# An antibody Fv against Acetobacter UmuD

The binder, an antibody Fv, covers a surface of strands and loops where aromatic and other hydrophobic side chains lie beside charged ones. That surface belongs to the target, the SOS (error-prone) mutagenesis protein UmuD from Acetobacter. All structures and outcomes here are computed, with each change judged from a predicted interface and nothing measured.

Target sequence: MTTGYAGDRTTGFASPASDAIEGPIDLSEVLSLSKPNRYPVRVSGTSFSSRGVMNGDVLIADTVGAPASGRLVIASVSGQIILAELRNDHGRWLLISGDGSSQPLYVDPAKDVEIWGTVTALVRTEV

Starting design: VH: QVQLVESGGGLVKPGGSLRLSCAASGFSLENRNMTWIRQAPGQGLEWVSYIHAIVGNTYYADSVKGRFTISRDNAKNSLFLQMNSLRVEDTAVYYCARAFFAQVISVWGQGTTVTVSS VL: DIQMTQSPSSLSASVGDRVTITCRASQSIGYDLNWYQQKPGKAPKLLIYAASYLYSGVPSRFSGSGSGTDFTLTISSLQPEDFATYYCQQGYDVLRITFGQGTRLEIK

Predicted complex (target, then binder):
């Protein structure tokens, strides 16, 4: 029984070398990080905590994939990068805040509001 | 007063090179998607190249891949197209443009003419 | 590649006419269809984005409709300044966008 902290030994995890349930996990492949269209973004703020996105999380964005209603997206509003939920409104995309703190914004080239990428994964390094 | 101004076009022999420049004013190229589109004499519009705002990844039409390079210099607020191994079919007016989501192209330069002939 | 086919390739019309230009995509592109106007010696100008939304400063006589594969640009009452070439463009495949071949609108 190996116990520096009793909690570490009682978590039930085998050593990393014996984590053979599925064999070694290639995080680059799981997260598709080798693709040129994948971009990590660090979260600042808590507006999407209801969807499990926490301050300090890393999101992986797909910068070329087709967006869909209900997806989280990285958007630009006059060059300011924001996190938003996406909704389709008769062919036009709407950016929605996660906490209702701001009015929805239409994607609009005249107002410099656009989508840069769709969130495909979340990585949290501290749990 | 958003404006894009191309320069660097001219006459060049097949196999030669040219570098096109595009100066932006009224907005910053940093964090903006940019594209090059060309139009051969008497022909329609053809997409050439695209640079993504966030990652800076570059993309090319098959007809120019390996020969053309898109780049930007944020300090000069300028976009470039390096064109190598030029062919007669590259003869066109080249437009610099700002691309929004789904490549909605709302801001176009006036174009610069490239003529490739012996 | 997604082919964009415009119809007709040219047409003649008189001031005051209602004009319709169509654009067909070789596969569904949803609403990711843009329309441009180009006059001789000038850069194209955006008219309509997302199939049906007028760009800022575009006269209300221009309208767009359609989704999927079939799209239409309509000019409700043609004006002298509307004689130009019109292009549709798909933005669905952002890495390989394509334009229609153009429709030249001439004065009758």
């Amino acid at each position: 029984m190996t116990t520096g902290y009793a909690g570490d030994r009682t978590t039930g995890f085998a050593s990393p070398a014996s984590d053979a349930i599925e064999g070694p996990i290639d995080l680059s492949e799981v997260l598709s990080l080798s693709k040129p269209n994948r971009y990590p973004v660090r979260v600042s703020g808590t507006s999407f905590s209801s969807r499990g996105v926490m301050n300090g999380d890393v999101l992986i964005a797909d910068t070329v994939g087709a967006p869909a209603s209900g997806r989280l997206v990285i958007a630009s509003v006059s060059g300011q990068i924001i996190l938003a939920e996406l909704r389709n409104d008769h062919g036009r995309w709407l950016l929605i805040s996660g906490d209702g703190s701001s009015q929805p914004l239409y994607v609009d080239p005249a107002k410099d509001v656009e989508i840069w990428g769709t969130v495909t994964a979340l990585v949290r390094t501290e749990v | 007063q958003v404006q894009l101004v191309e320069s660097g076009g001219g006459l060049v022999k097949p196999g030669g090179s040219l570098r096109l420049s595009c100066a932006a004013s009224g907005f910053s190229l940093e964090n903006r998607n940019m594209t090059w589109i060309r139009q051969a004499p008497g022909q329609g519009l053809e997409w050439v190249s695209y640079i993504h705002a966030i990652v800076g990844n570059t993309y090319y039409a098959d007809s120019v891949k390996g020969r053309f390079t898109i780049s930007r210099d944020n300090a000069k607020n300028s976009l470039f197209l390096q064109m190598n191994s030029l062919r007669v079919e590259d003869t066109a007016v080249y437009y610099c443009a700002r691309a929004f989501f789904a490549q909605v192209i709302s801001v176009w330069g006036q174009g610069t003419t490239v003529t490739v002939s012996s | 590649d997604i082919q964009m086919t415009q119809s007709p390739s040219s047409l003649s019309a008189s001031v005051g006419d209602r004009v319709t230009i169509t654009c067909r995509a070789s596969q569904s592109i949803g609403y990711d269809l843009n329309w441009y106007q180009q006059k001789p010696g000038k850069a194209p100008k955006l008219l309509i984005y997302a199939a049906s939304y007028l760009y800022s400063g575009v006269p209300s006589r221009f309208s767009g409709s359609g989704s999927g594969t079939d799209f239409t640009l309509t000019i409700s009452s043609l004006q002298p300044e509307d004689f130009a070439t019109y292009y549709c463009q798909q933005g669905y495949d952002v890495l390989r966008i394509t334009f229609g071949q153009g429709t030249r609108l001439e004065i009758k």

Binder residues are marked HC (heavy chain) or LC (light chain), and unmarked residues belong to the target. Numbering runs sequentially along each chain. Each trial makes swaps in the working design, the best so far, and is compared with it.

## CDR-H3 and the surrounding loops

Q: How does trial 1 fare with HC F100Y, LC Y31W, LC Y49V and LC V94L?

A: It ranks far lower, and the model cannot place it reliably. Before the swaps, HC F100 in CDR-H3 rests on P109, D112 and E114, LC Y31 in CDR-L1 on H90 and G91, and LC V94 in CDR-L3 on V64. Framework LC Y49 hydrogen-bonds to R92, which a valine side chain cannot do, but no single swap can be blamed.

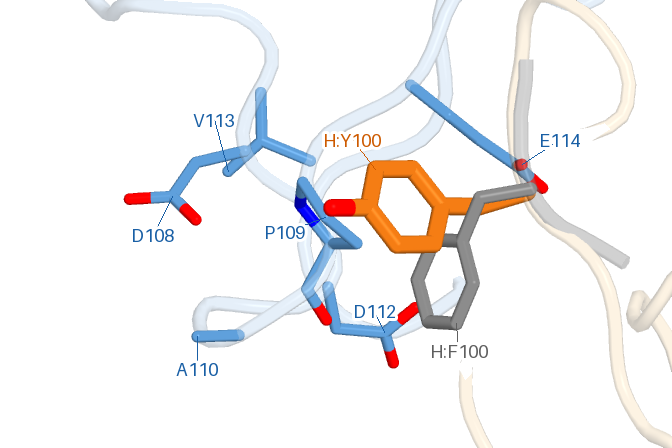
HC F100Y near target P109, D112 and E114, with the old side chain gray, the new one orange and target residues blue. The close-ups each come from a single predicted structure, whose polar contacts are dashed; the text goes by what most predictions agree on, which may be fewer bonds.

Q: What follows from HC Y59W, HC R98L and LC A50P in trial 2?

A: The variant comes out far behind, with no dependable pose. HC Y59 (CDR-H2) and LC A50 (CDR-L2) only graze the target, while HC R98 (CDR-H3) pairs with D112. Leucine removes that charge and proline may distort its loop, though either cause is a guess.

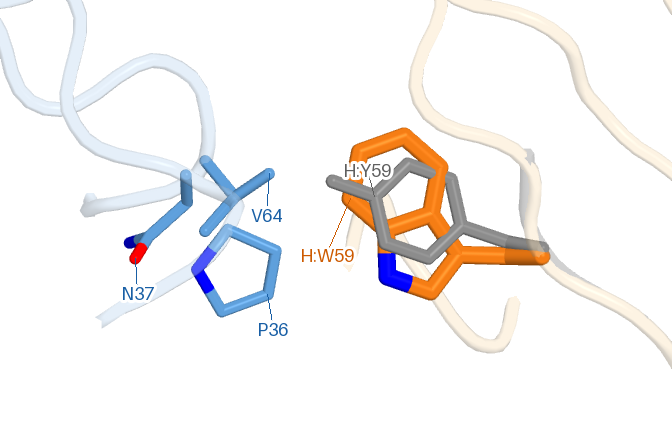
HC Y59W beside target P36, N37 and V64.

Q: Where do HC R32K, HC N33S, HC N57P and HC F100G leave trial 3?

A: About level, so the working design stays. In CDR-H1, lysine keeps the salt bridge to D112 and serine loses a faint touch on E114. Proline in CDR-H2 drops a hydrogen bond to the P36 backbone, glycine gives up the phenylalanine's packing, and HC R98 loses D112. These contacts appear dispensable, unless something offsets their loss.

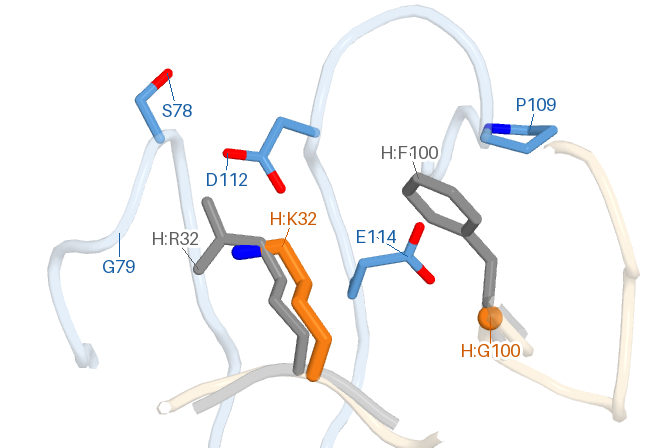
HC R32K and HC F100G with target P109, D112 and E114.

Q: What does HC F100R do alone in trial 4?

A: It comes out ahead in the prediction and is carried forward. Arginine still packs on P109 and E114, but adds a salt bridge to E114 and hydrogen bonds to the backbone of P109, K111 and V113. LC Y49 also gains packing on R92. A long, positive hydrogen-bond donor seems to suit this acidic loop and its backbone carbonyls better than a nonpolar ring.

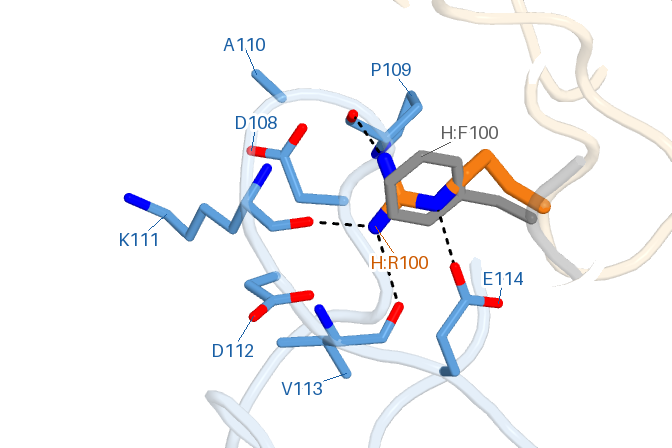
HC F100R with target P109, K111, V113 and E114.

## The W116 strand and the light-chain contacts

Q: How do HC N31Y, HC H52W, LC Y31L and LC Y55I rank in trial 5?

A: Far lower, and the pose becomes uncertain. HC N31 (CDR-H1) and HC H52 (CDR-H2) lie against W116, the histidine also bonding to its backbone, so larger rings may crowd that spot. The light-chain swaps remove rings from G91 and, in CDR-L2, from P109 and A110.

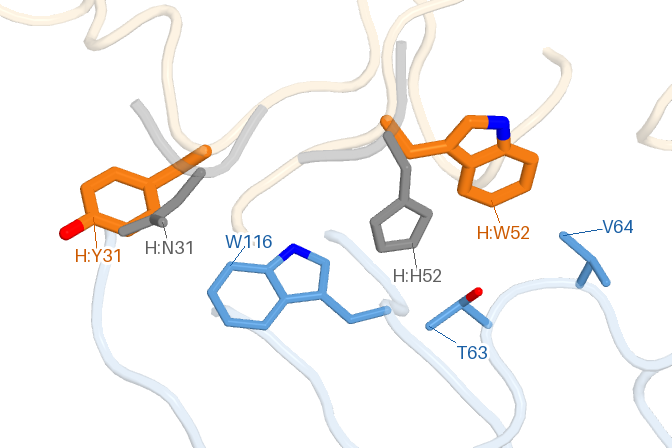
HC H52W and HC N31Y near target T63, V64 and W116.

Q: Trial 6 combines HC N33L, LC Y31W, LC Y55R and LC L95E; what happens?

A: By the model it is much less likely to bind, and no reliable pose emerges. HC N33 only brushes E114, and LC Y31 covers G91. The other swaps put charges where LC Y55 meets P109 and A110 and where LC L95 (CDR-L3) meets V64, plausibly a poor match for nonpolar partners.

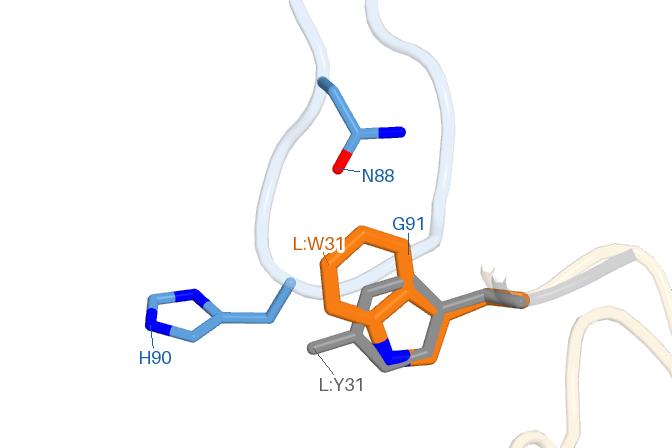
LC Y31W beside target N88, H90 and G91.

Q: What comes of HC N31G, HC R32A, HC N33S and HC I54V in trial 7?

A: The variant ranks higher and becomes the working design. The smaller CDR-H1 residues give up contact with W116 and D112, and HC R98 also loses its D112 salt bridge. HC V54 in CDR-H2 still packs on W116, while HC F101 in CDR-H3 gains L86. Less bulk may let the Fv settle better, but the credit belongs to the set.

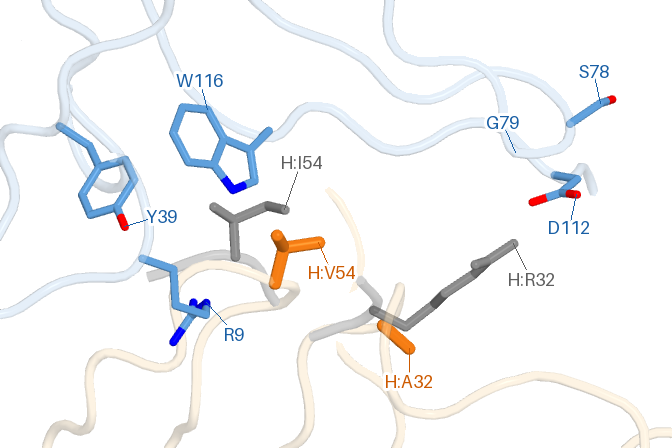
HC I54V and HC R32A with target Y39, D112 and W116.

Q: What is the effect of LC S56T in trial 8?

A: The ranking holds steady, and the swap is not kept. Threonine's extra methyl turns a glancing CDR-L2 contact with A110 into packing, apparently too little to matter.

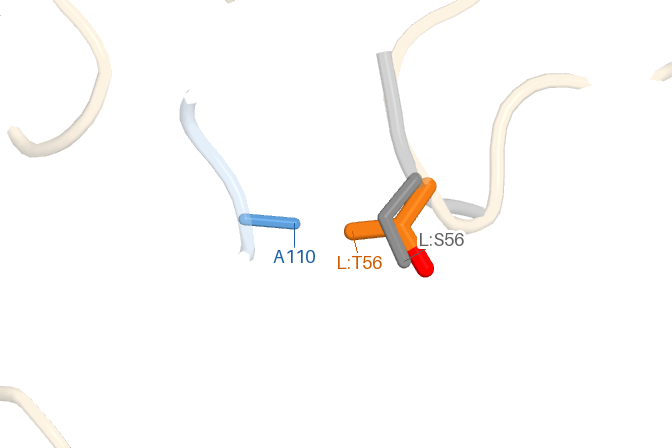
LC S56T next to target A110.

## The W93 patch and the P109 loop

Q: How does trial 9 do with HC V55T, HC F101Y and LC D32E?

A: It draws level and is set aside. Threonine in CDR-H2 retains Y39 and T63, and tyrosine retains P67, W93, V107 and I115 but loses L86. The longer glutamate in CDR-L1 reaches W93 with a hydrogen bond. HC Y59 trades V64 for N37, while HC R100 loses its bonds to K111 and V113, so gains and losses may cancel.

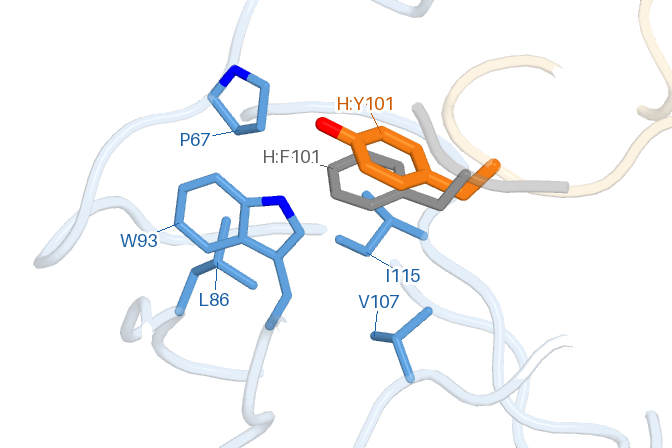
HC F101Y among target P67, L86, W93, V107 and I115.

Q: And HC A53P, HC R100D and LC Y31L in trial 10?

A: They fall far behind, leaving no trustworthy pose. Aspartate cannot donate the arginine's hydrogen bonds and would probably repel E114. Proline at the edge of W116 in CDR-H2, or loss of the ring on H90 and G91, could also contribute.

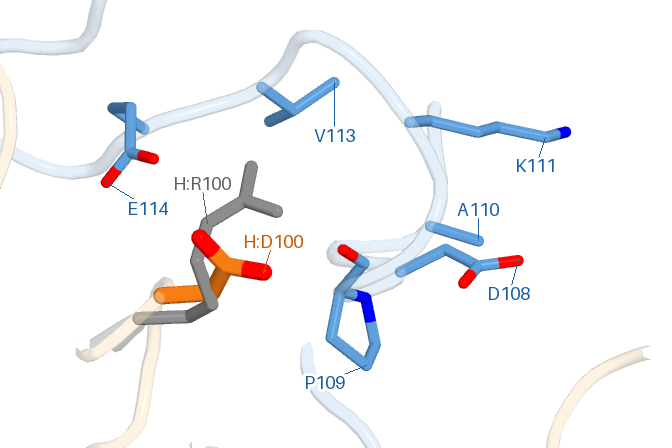
HC R100D near target P109, K111, V113 and E114.

Q: What do HC G31A, HC R100T and LC L95V bring in trial 11?

A: A much lower rank. Alanine loses only a faint touch on E114 and valine still meets V64, but threonine scarcely reaches P109 and E114. The arginine's salt bridge and backbone bonds vanish, which is the likeliest cause. Contacts with L86, D89 and R92 are lost elsewhere.

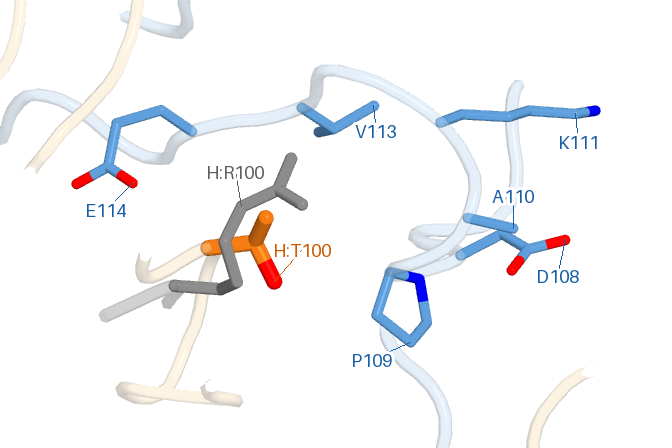
HC R100T with target P109, K111, V113 and E114.

## The D89–R92 turn and CDR-H2

Q: How does the model judge LC Y49N, LC A50F and LC Y53T in trial 12?

A: As far less likely to bind, with no settled pose. Both tyrosines lie against R92, and LC Y53 in CDR-L2 also bonds to the backbone of D89 and H90. Shorter side chains probably cannot reach as far, while phenylalanine may crowd G91.

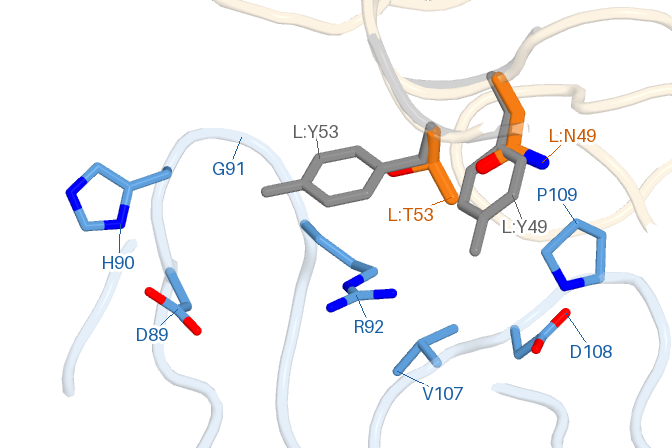
LC Y53T and LC Y49N near target D89, H90, R92 and P109.

Q: Where does trial 13 land with HC N57A, HC A102N and LC D32E?

A: Ahead in the prediction, making it the working design. Alanine gives up the P36 hydrogen bond, asparagine in CDR-H3 newly brushes P67 and W93, and glutamate bonds to W93. HC V54 gains Y39, while HC R100 loses packing on E114. The W93 bond may help, but it also forms in trial 9 without a net gain.

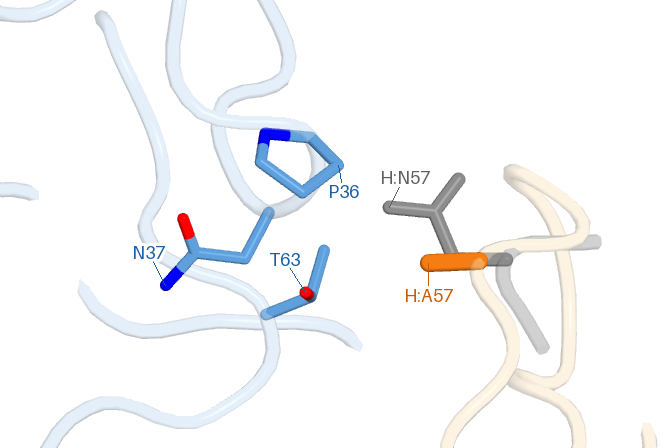
HC N57A beside target P36, N37 and T63.

Q: What results from HC A53E, HC Y59V, HC N102F and LC Y53F in trial 14?

A: It ranks far lower. Glutamate packs on W116 but brings a like charge near E114, and valine loses V64. LC F53 keeps R92 yet lacks the hydroxyl that bonded to D89 and H90, and LC Y49 slips off R92. These costs seem to outweigh the new packing of HC F102 on P67 and W93.

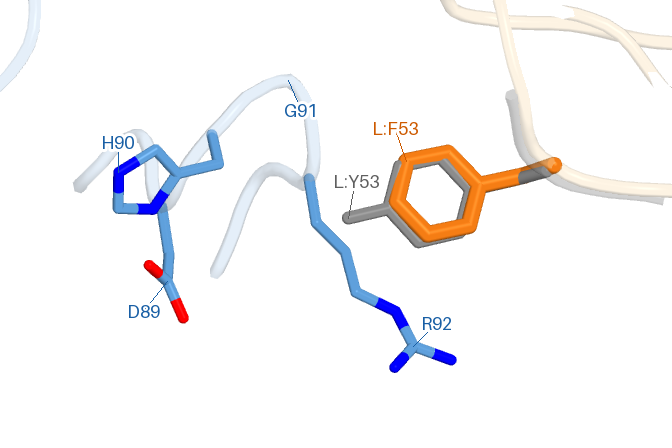
LC Y53F with target D89, H90, G91 and R92.

Q: How do HC S106A, LC Y49K and LC Y53W fare in trial 15?

A: They come out far behind, and the model finds no convincing placement. HC S106 in CDR-H3 only skims P109. Lysine would put a positive charge beside R92, and tryptophan lacks the tyrosine hydroxyl, so the light-chain swaps are plausible culprits.

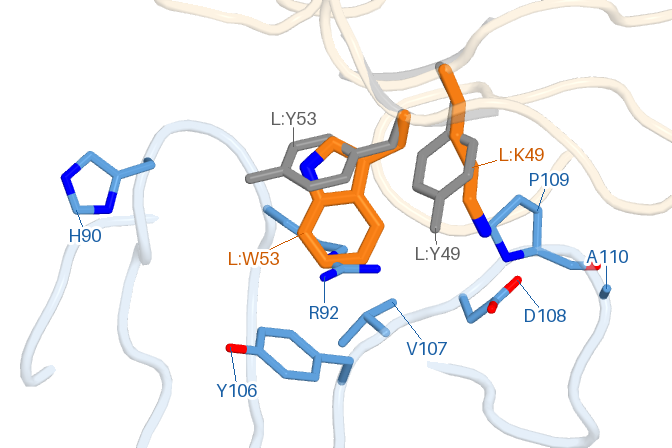
LC Y53W and LC Y49K near target H90, R92 and P109.

## The rims near G91 and E114

Q: What happens in trial 16 with HC N102W, LC Y31A, LC A50H and LC Y55I?

A: Predicted binding becomes much less likely, and the pose is unreliable. Large rings replace small residues that only graze P67, W93 and G91, perhaps overfilling the space. The tyrosines covering G91, P109 and A110 are removed too.

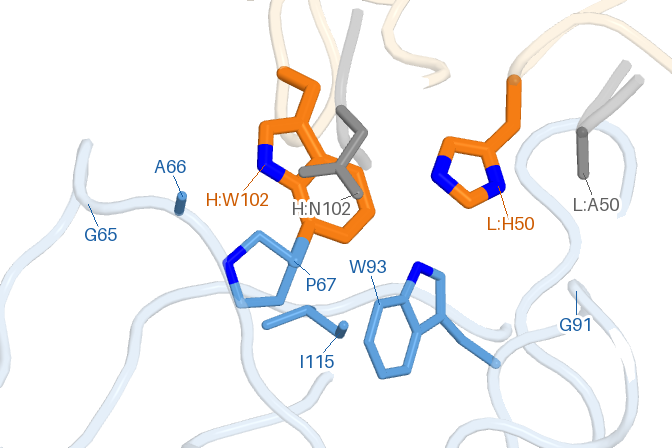
HC N102W and LC A50H near target P67, G91 and W93.

Q: What does HC A32K do in trial 17?

A: It leaves the ranking about unchanged and is not adopted. Lysine packs on E114, where alanine has no steady contact, but forms no salt bridge. With HC R100 already paired there, it may have little to add.

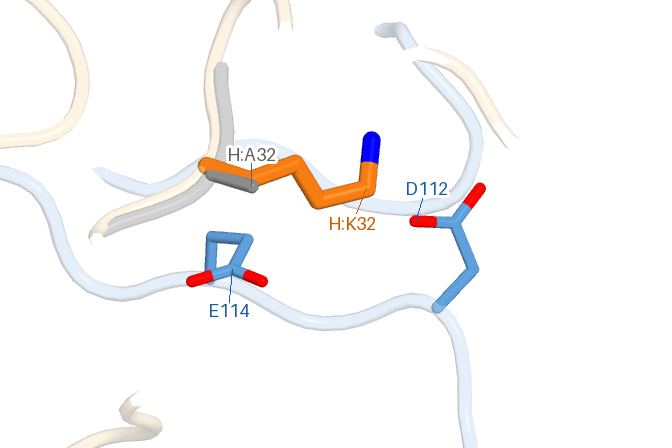
HC A32K with target D112 and E114.

## What this surface favors

The best design comes from trial 13 and ranks far above the start, with a confidently predicted interface. It carries HC N31G, HC R32A, HC N33S, HC I54V, HC N57A, HC F100R, HC A102N and LC D32E.

Final design: VH: QVQLVESGGGLVKPGGSLRLSCAASGFSLEGASMTWIRQAPGQGLEWVSYIHAVVGATYYADSVKGRFTISRDNAKNSLFLQMNSLRVEDTAVYYCARARFNQVISVWGQGTTVTVSS VL: DIQMTQSPSSLSASVGDRVTITCRASQSIGYELNWYQQKPGKAPKLLIYAASYLYSGVPSRFSGSGSGTDFTLTISSLQPEDFATYYCQQGYDVLRITFGQGTRLEIK

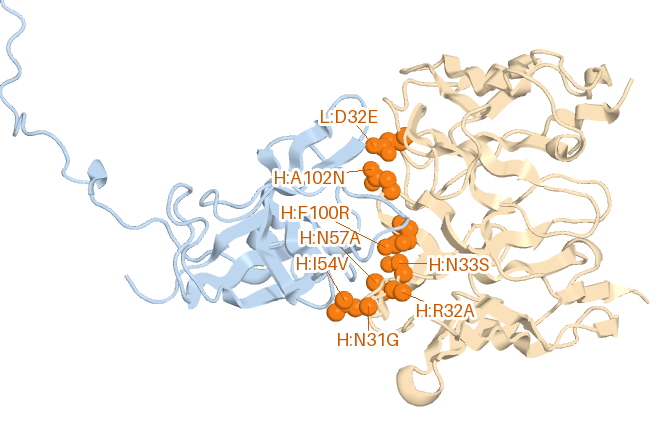
The final complex, with the target pale blue, the binder pale orange and side chains that differ from the start as orange spheres.

The predictions most clearly favor arginine at HC 100, the only gain traced to a single swap. It bonds to the backbone of P109, K111 and V113 and pairs with E114, as HC R98 also does in the final design. Salt bridges to D112 appear dispensable.

The favored interface also keeps an aromatic ring at HC 101 on the hydrophobic patch around W93, with LC E32 bonding nearby. HC H52 bonds to the W116 backbone, and compact valines at HC 54 and HC 55 cover Y39. Small residues suit HC 31–33, while nonpolar ones at LC 94 and LC 95 meet V64.

Tyrosines at LC 31, LC 49, LC 53 and LC 55 hold the D89–R92 turn and P109. Every variant replacing one ranks far lower, though always alongside other swaps. With the same caveat, the predictions disfavor negative charge near E114, positive charge beside R92, and bulky rings at HC 52, HC 102 or LC 50.